# Substitutions in a minibinder against a Flavobacteriales HTH luxR-type domain-containing protein

The target is an HTH luxR-type domain-containing protein from Flavobacteriales.

Target sequence: MGLIKDKENVIKQKNLERDKLKQKLNVAFDEVISLAKENDASFLIRFQEVYPKVCEKLLEVNPKLVNTELSLCAMIWLNFSSKNIAQYTHVQPKTVQTKKYRLRKKLDLPEGTNLYVWIKNL

Starting binder sequence: GVDIKKVLKLVIKEIKKAMKKAPSPKDVSDEEIIVIALTTFGEYLNNKGANVADIEKYAKILFDEVAKEVVKLRAQ

In silico complex, binder last:
């Protein structure tokens, strides 16, 4: 009787541990995605907490990058399309194209370099 | 497409590396597990060019399996 009860308690404890970690993973992921979709001011801060090396590498390339440029890079790194970015940031698709062009210049990317491919290789 | 089995294998490989460096597997915190899993998942998806809707769907499946494996590894 005691050994069966002990095994039942161990199984319950492992299930609770698994469910807690699963919840933490989902909350962290959903939070970053939700903040991006809502164009929330805390998106970049939370992105940097979850993905610390992305912005560090970008600032090594150009330390003058500002938060709006880093946020654009973060959305590209998360693989949001130009259409998604325009929608979430409340601008026209052409505006996103112009921002990407300026970003390429600030990053000093070689002519013909695909921005999405380049960000993937950070 | 996203190969859930492959990305799970990559995530667990990185988690095991962290566990080997720690005094024991239990010393790798939930917060470090989260950073490892999300970073590895993000890098995989970036390389595959997956869209946001697929990313959210696959994340739920992946995180369930990661949580199961971490509990097993901590129990060893």
């Amino acid at each position: 009787m005691g050994l069966i009860k002990d095994k039942e308690n161990v199984i319950k404890q492992k299930n609770l541990e698994r469910d807690k970690l699963k919840q933490k993973l989902n909350v962290a992921f959903d939070e970053v995605i939700s903040l991006a979709k809502e164009n929330d001011a805390s998106f970049l801060i939370r992105f940097q907490e979850v993905y610390p090396k992305v912005c560090e590498k970008l600032l090594e390339v150009n330390p003058k990058l500002v938060n709006t440029e880093l946020s654009l890079c973060a959305m590209i790194w998360l693989n949001f399309s130009s259409k998604n970015i325009a929608q979430y940031t409340h601008v026209q698709p052409k505006t996103v194209q112009t921002k990407k062009y300026r970003l390429r210049k600030k990053l000093d990317l070689p002519e013909g370099t695909n921005l999405y491919v380049w960000i993937k290789n950070l | 497409g996203v190969d859930i089995k492959k990305v799970l294998k990559l995530v667990i490989k990185e988690i095991k590396k962290a566990m080997k460096k720690a005094p024991s597997p239990k010393d790798v915190s939930d917060e470090e597990i989260i950073v490892i899993a999300l970073t590895t998942f993000g890098e995989y998806l970036n390389n595959k060019g997956a869209n946001v809707a697929d990313i959210e769907k696959y994340a739920k499946i992946l995180f369930d399996e990661v949580a199961k494996e971490v509990v097993k590894l901590r129990a060893q």

All structures here are computed models, and the binding outcomes drawn from them are predictions, not measurements.

1. Problem: Binder Lys60, in helix 3, only grazes target Asn26. What does K60R do to the starting design? Solution: Predicted binding is improved, and this variant becomes the working design. Arg60 packs against and hydrogen-bonds to Asn26 and forms a salt bridge with target Asp30, while binder Glu56 loses contact with target Ile33. Arginine's broad guanidinium group probably engages both polar partners more readily than lysine's amine.

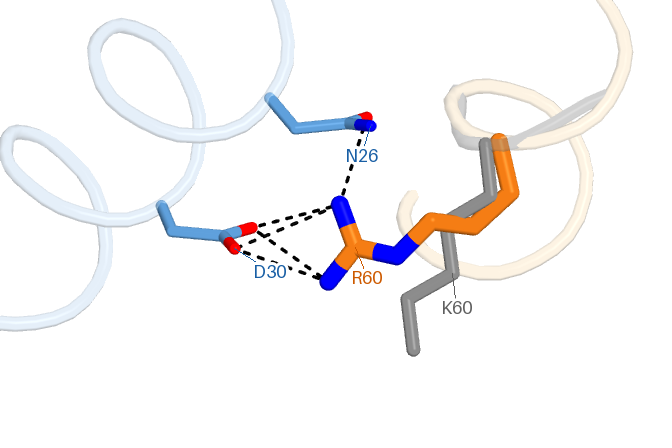
K60R beside target Asn26 and Asp30, with the old side chain in gray, the new one in orange and target residues in blue. Each close-up shows one of several predicted models, with close polar atoms joined by dashes; the text goes by what most predictions agree on, which may be fewer bonds.

2. Problem: Binder Leu45, in helix 2, brushes target Asn79. How does L45M fare? Solution: Predicted binding is essentially unchanged, so leucine stays. Met45 makes no lasting target contact, which suggests that neither side chain contributes much to the interface.

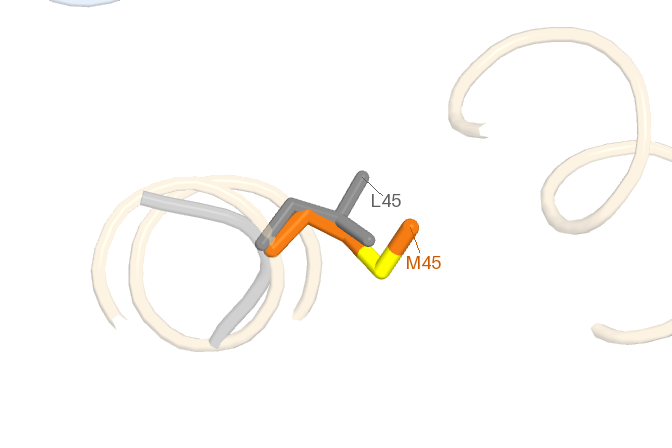
L45M, with no target residue near enough to be drawn.

3. Problem: Ala50, in a binder loop, hydrogen-bonds through its backbone to target Asn79. What follows from A50V? Solution: The result is a predicted gain, and the substitution is kept. The backbone bond persists. Elsewhere, binder Val35 gains contact with the target's own Val50, and binder Glu56 loses its salt bridge to target Lys37. Valine may restrict the loop and shift how the binder sits, but the local contacts do not explain the gain.

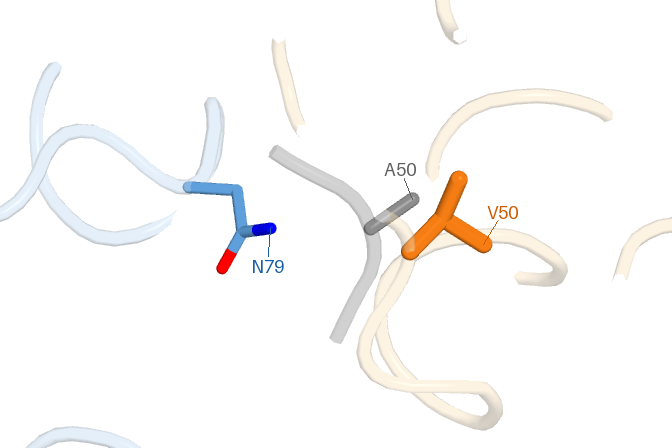
A50V with target Asn79.

4. Problem: Binder Ala67, in helix 3, lies against target Arg18, Leu21 and Lys22. How does A67Q compare with the working design? Solution: It underperforms by a wide margin in silico, and alanine stays. Gln67 gains hydrogen bonds to the target backbone and touches Arg18, Asp19 and Lys22, but leaves Leu21. Binder Val35, Lys68 and Val71 also lose contacts. The longer side chain likely pushes closely fitted helices apart.

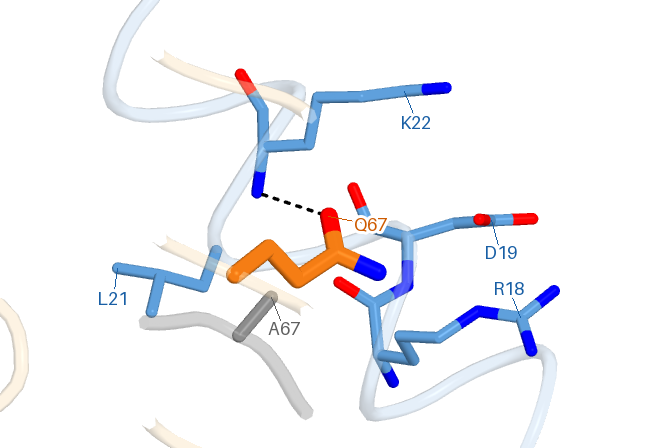
A67Q among target Arg18, Asp19, Leu21 and Lys22.

5. Problem: Binder Thr39, in helix 2, lightly touches target Val50, Tyr51 and Trp77. What is the effect of T39A? Solution: A large predicted loss rules it out. Ala39 still skims Val50 and Tyr51 but no longer reaches Trp77, and binder Val35 comes off target Val50. Threonine's shape or hydroxyl may help seat the helix, though such faint contacts hardly account for the size of the loss.

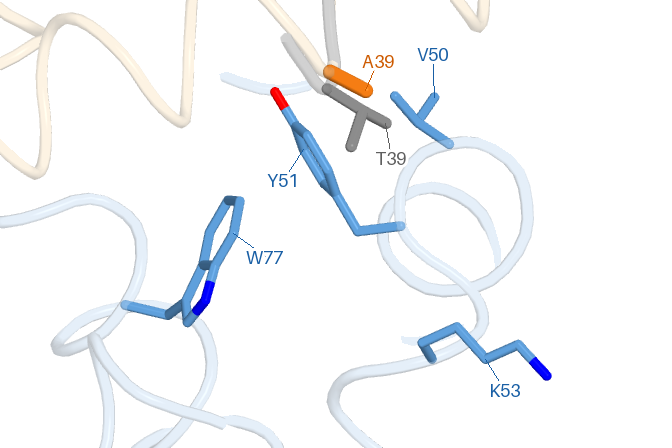
T39A near target Val50, Tyr51, Lys53 and Trp77.

6. Problem: Binder Val35, in helix 2, rests on target Val50 and Pro52. What happens with V35F? Solution: The substitution is computed to be strongly unfavorable and is dropped. Phe35 keeps Pro52 but trades Val50 for target Tyr51, while binder Glu56 regains its salt bridge to target Lys37. The ring is probably too bulky to sit where valine does.

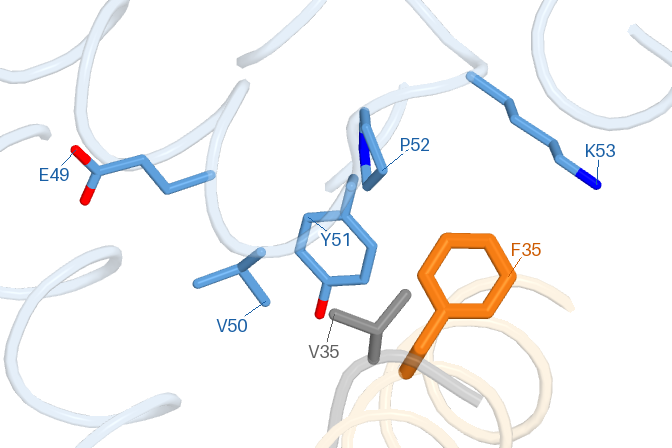
V35F with target Glu49, Val50, Tyr51, Pro52 and Lys53.

7. Problem: The binder's Asp30, in helix 2, contacts target Leu21 and Lys24, forming a salt bridge with the latter. What does D30V do? Solution: Predicted binding is sharply reduced, so aspartate remains. Val30 scarcely reaches either residue. Binder Asn46 gains contact with target Trp77, while binder Val35 loses target Val50. A hydrophobic, beta-branched side chain may be poorly suited to a helical position beside a charged lysine.

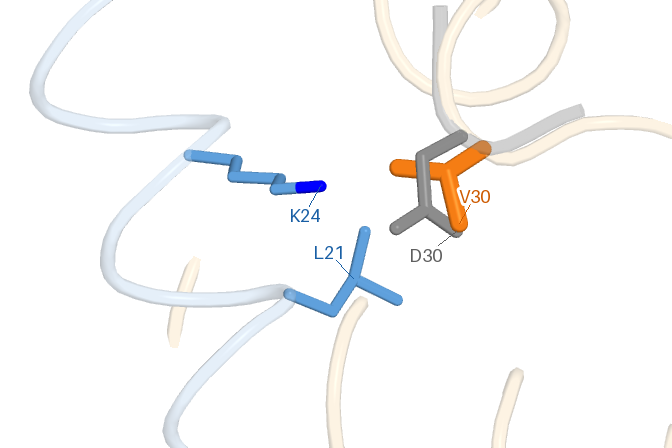
D30V beside target Leu21 and Lys24.

8. Problem: Binder Asn46, in helix 2, sits against target Lys120. How does N46V perform? Solution: This variant underperforms in silico and is set aside. Val46 still meets Lys120, so the contacts offer no clear cause. A polar amide may simply be a better neighbor for lysine.

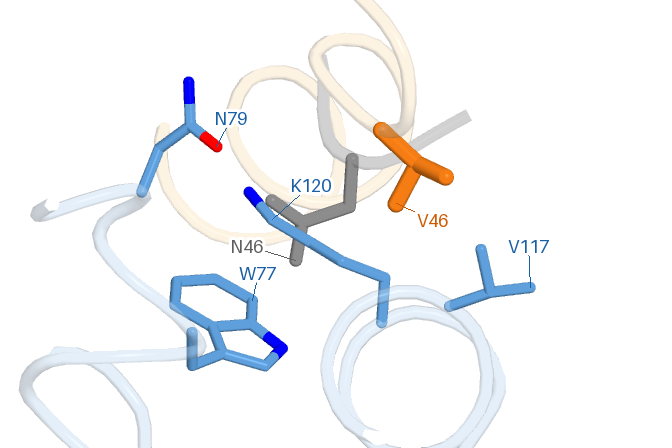
N46V with target Trp77, Asn79, Val117 and Lys120.

9. Problem: Binder Thr39 has glancing contacts with target Val50, Tyr51 and Trp77. What comes of T39I? Solution: The predicted loss is large, and threonine stays. Ile39 grazes only Trp77, and binder Val35 again parts from target Val50. Both a smaller and a larger nonpolar residue do badly, suggesting that threonine's size, its hydroxyl or both matter.

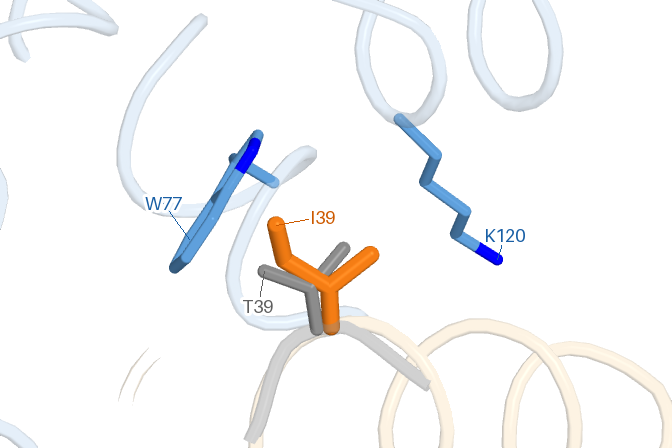
T39I near target Trp77 and Lys120, with the old binder laid onto the new pose.

10. Problem: Binder Arg60 packs against and hydrogen-bonds to target Asn26 and pairs with target Asp30. With A50V now present, what does the reversal R60K do? Solution: Predicted binding is greatly reduced, so arginine is retained. Lys60 keeps only a faint touch on Asn26, and binder Val35 loses target Val50. The salt bridge from binder Glu56 to target Lys37 returns, but apparently cannot replace arginine's polar network.

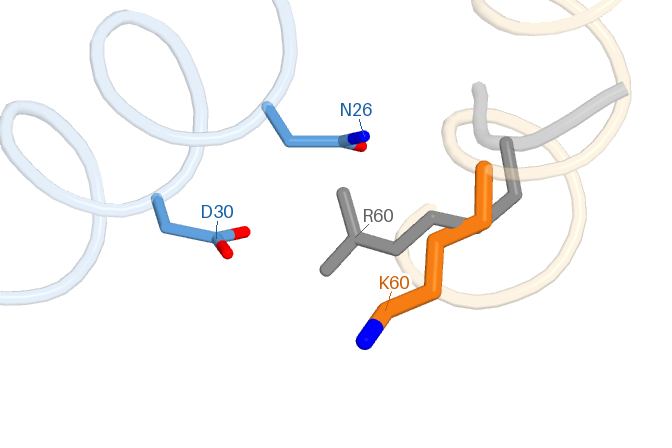
R60K beside target Asn26 and Asp30.

11. Problem: Binder Gly42, in helix 2, just reaches target Trp77. How does G42Q fare? Solution: It outperforms the working design in silico and is carried forward. Gln42 lies against target Trp77 and Leu78. It likely fills space that glycine leaves empty, and glutamine also tends to support a helix better.

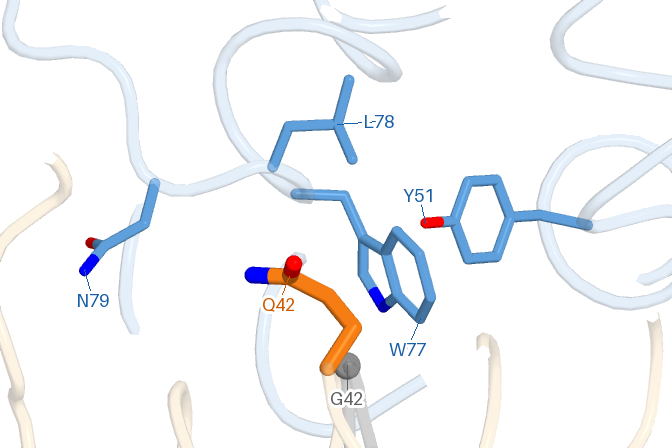
G42Q with target Tyr51, Trp77, Leu78 and Asn79.

12. Problem: Binder Glu56, in helix 3, now only skims target Phe29. What is the effect of E56D? Solution: The substitution is computed to be about neutral and is not adopted. Asp56 sits near the like charge of target Asp30 without evident cost, perhaps because this position is now peripheral to the interface.

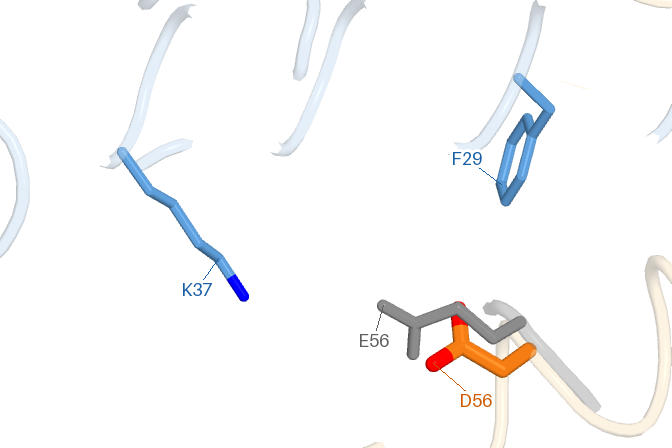
E56D near target Phe29 and Lys37.

13. Problem: Binder Ala67 contacts target Arg18, Leu21 and Lys22. What happens with A67W? Solution: The variant underperforms severely in silico and is discarded. Its placement on the target is too uncertain for new contacts to be assigned. Taken with A67Q, the result suggests that there is room here only for a small side chain.

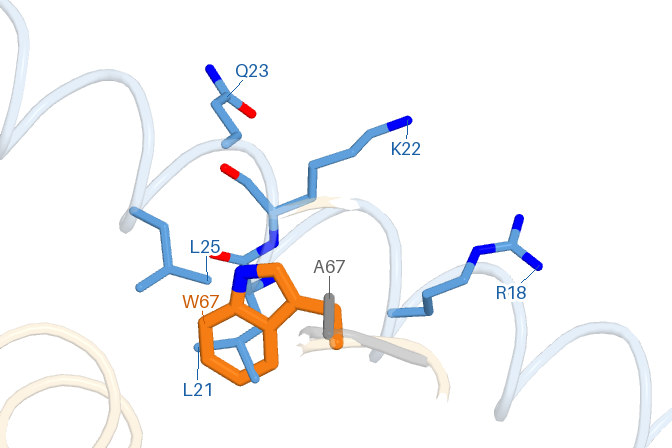
A67W laid onto the earlier design's pose, with target Arg18, Leu21, Lys22, Gln23 and Leu25.

14. Problem: Binder Gln42 rests against target Trp77 and Leu78. How does Q42L compare? Solution: It brings a large predicted loss, and glutamine stays. Leu42 touches the same pair, but its neighbors rearrange. Binder Thr39 gains a hydrogen bond to the backbone of target Val50 and contact with Tyr51, and binder Asn46 meets Trp77. Meanwhile, binder Val35 loses target Val50 and Pro52, and binder Leu38 loses Tyr51. Branched, nonpolar leucine may reseat helix 2 at the expense of more valuable packing.

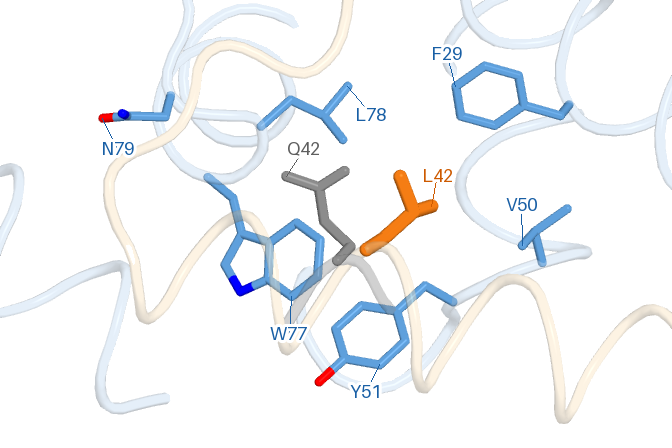
Q42L among target Phe29, Val50, Tyr51, Trp77, Leu78 and Asn79.

15. Problem: Binder Phe41, in helix 2, leans on target Phe29. What does F41Y do? Solution: Predicted binding is about the same, so phenylalanine remains. Tyr41 preserves the contact, suggesting that the ring does the work and the hydroxyl adds little.

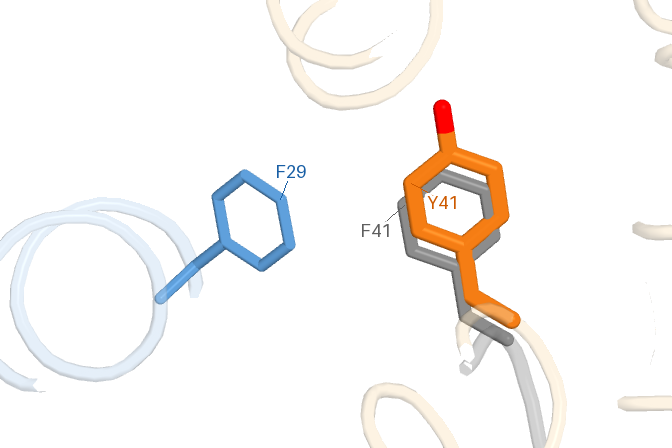
F41Y beside target Phe29.

16. Problem: Binder Ile55, in helix 3, now makes only marginal contact with target Phe29. What follows from I55L? Solution: There is no clear predicted gain or loss, and isoleucine stays. Leu55 packs more fully against Phe29, while binder Glu56 comes close to the like-charged target Asp30. These effects may cancel, or both may be small.

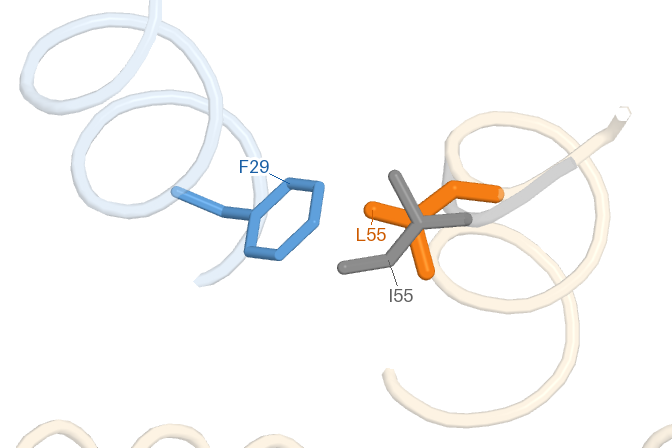
I55L beside target Phe29.

17. Problem: Binder Asp30 still touches target Leu21 and Lys24, with a salt bridge to the lysine. How does D30S perform? Solution: It roughly matches the working design in silico and is not adopted. Like valine, serine gives up the salt bridge and hardly touches either residue, so the missing bridge alone is unlikely to explain D30V. A small polar side chain may be what counts, although only the serine variant also carries G42Q.

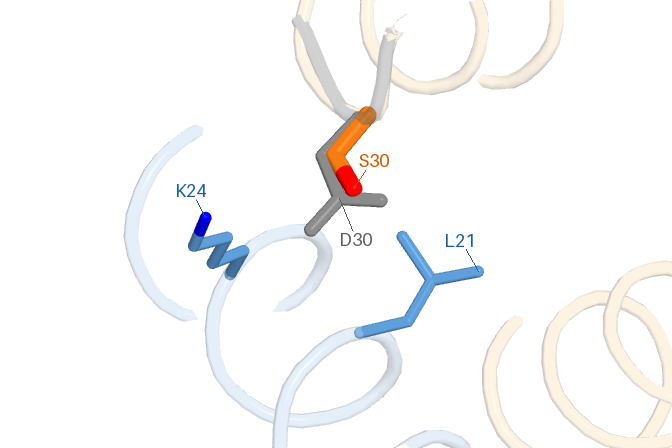
D30S beside target Leu21 and Lys24.

The best design carries K60R, A50V and G42Q. It far outperforms the starting design in silico, and its interface is predicted with confidence.

Final binder sequence: GVDIKKVLKLVIKEIKKAMKKAPSPKDVSDEEIIVIALTTFQEYLNNKGVNVADIEKYARILFDEVAKEVVKLRAQ

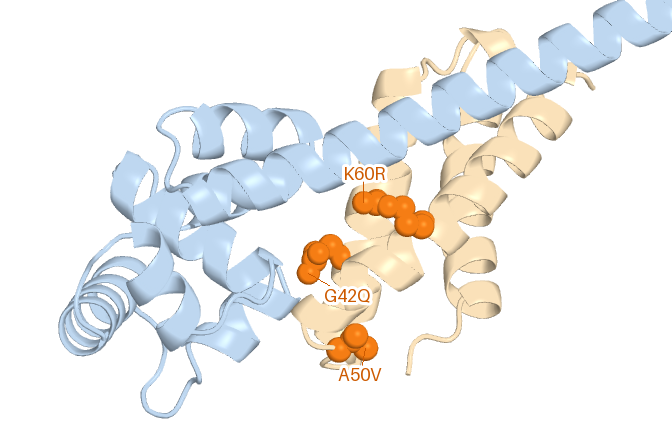
The final complex, with the target in pale blue, the binder in pale orange and the side chains changed by G42Q, A50V and K60R as orange spheres.

The predictions favor a binder that covers target Leu21, Leu25 and Phe29 with hydrophobic side chains from two helices. Here these are Ile33, Ile34, Leu38, Phe41, Ala59, Phe63, Val66, Ala67 and Val70, flanked by salt bridges from binder Asp64 to target Lys22 and from binder Arg74 to target Glu17. Most of these positions are never varied, so their roles rest on modeled contacts alone.

Around that core, the predictions favor arginine at binder position 60 to engage target Asn26 and Asp30, glutamine at 42 against target Trp77 and Leu78, and valine at loop position 50, whose backbone bonds to target Asn79. They also favor keeping the binder's compact Val35 and Ala67, its polar Thr39 and Asn46, and aspartate or serine at 30. Conservative substitutions at 41, 45, 55 and 56 make little computed difference.

The predictions argue against added bulk at binder positions 35 and 67, lysine at 60, and nonpolar replacements for the polar residues at 30, 39, 42 and 46. New contacts appear to be worth little when they disturb the packing around them.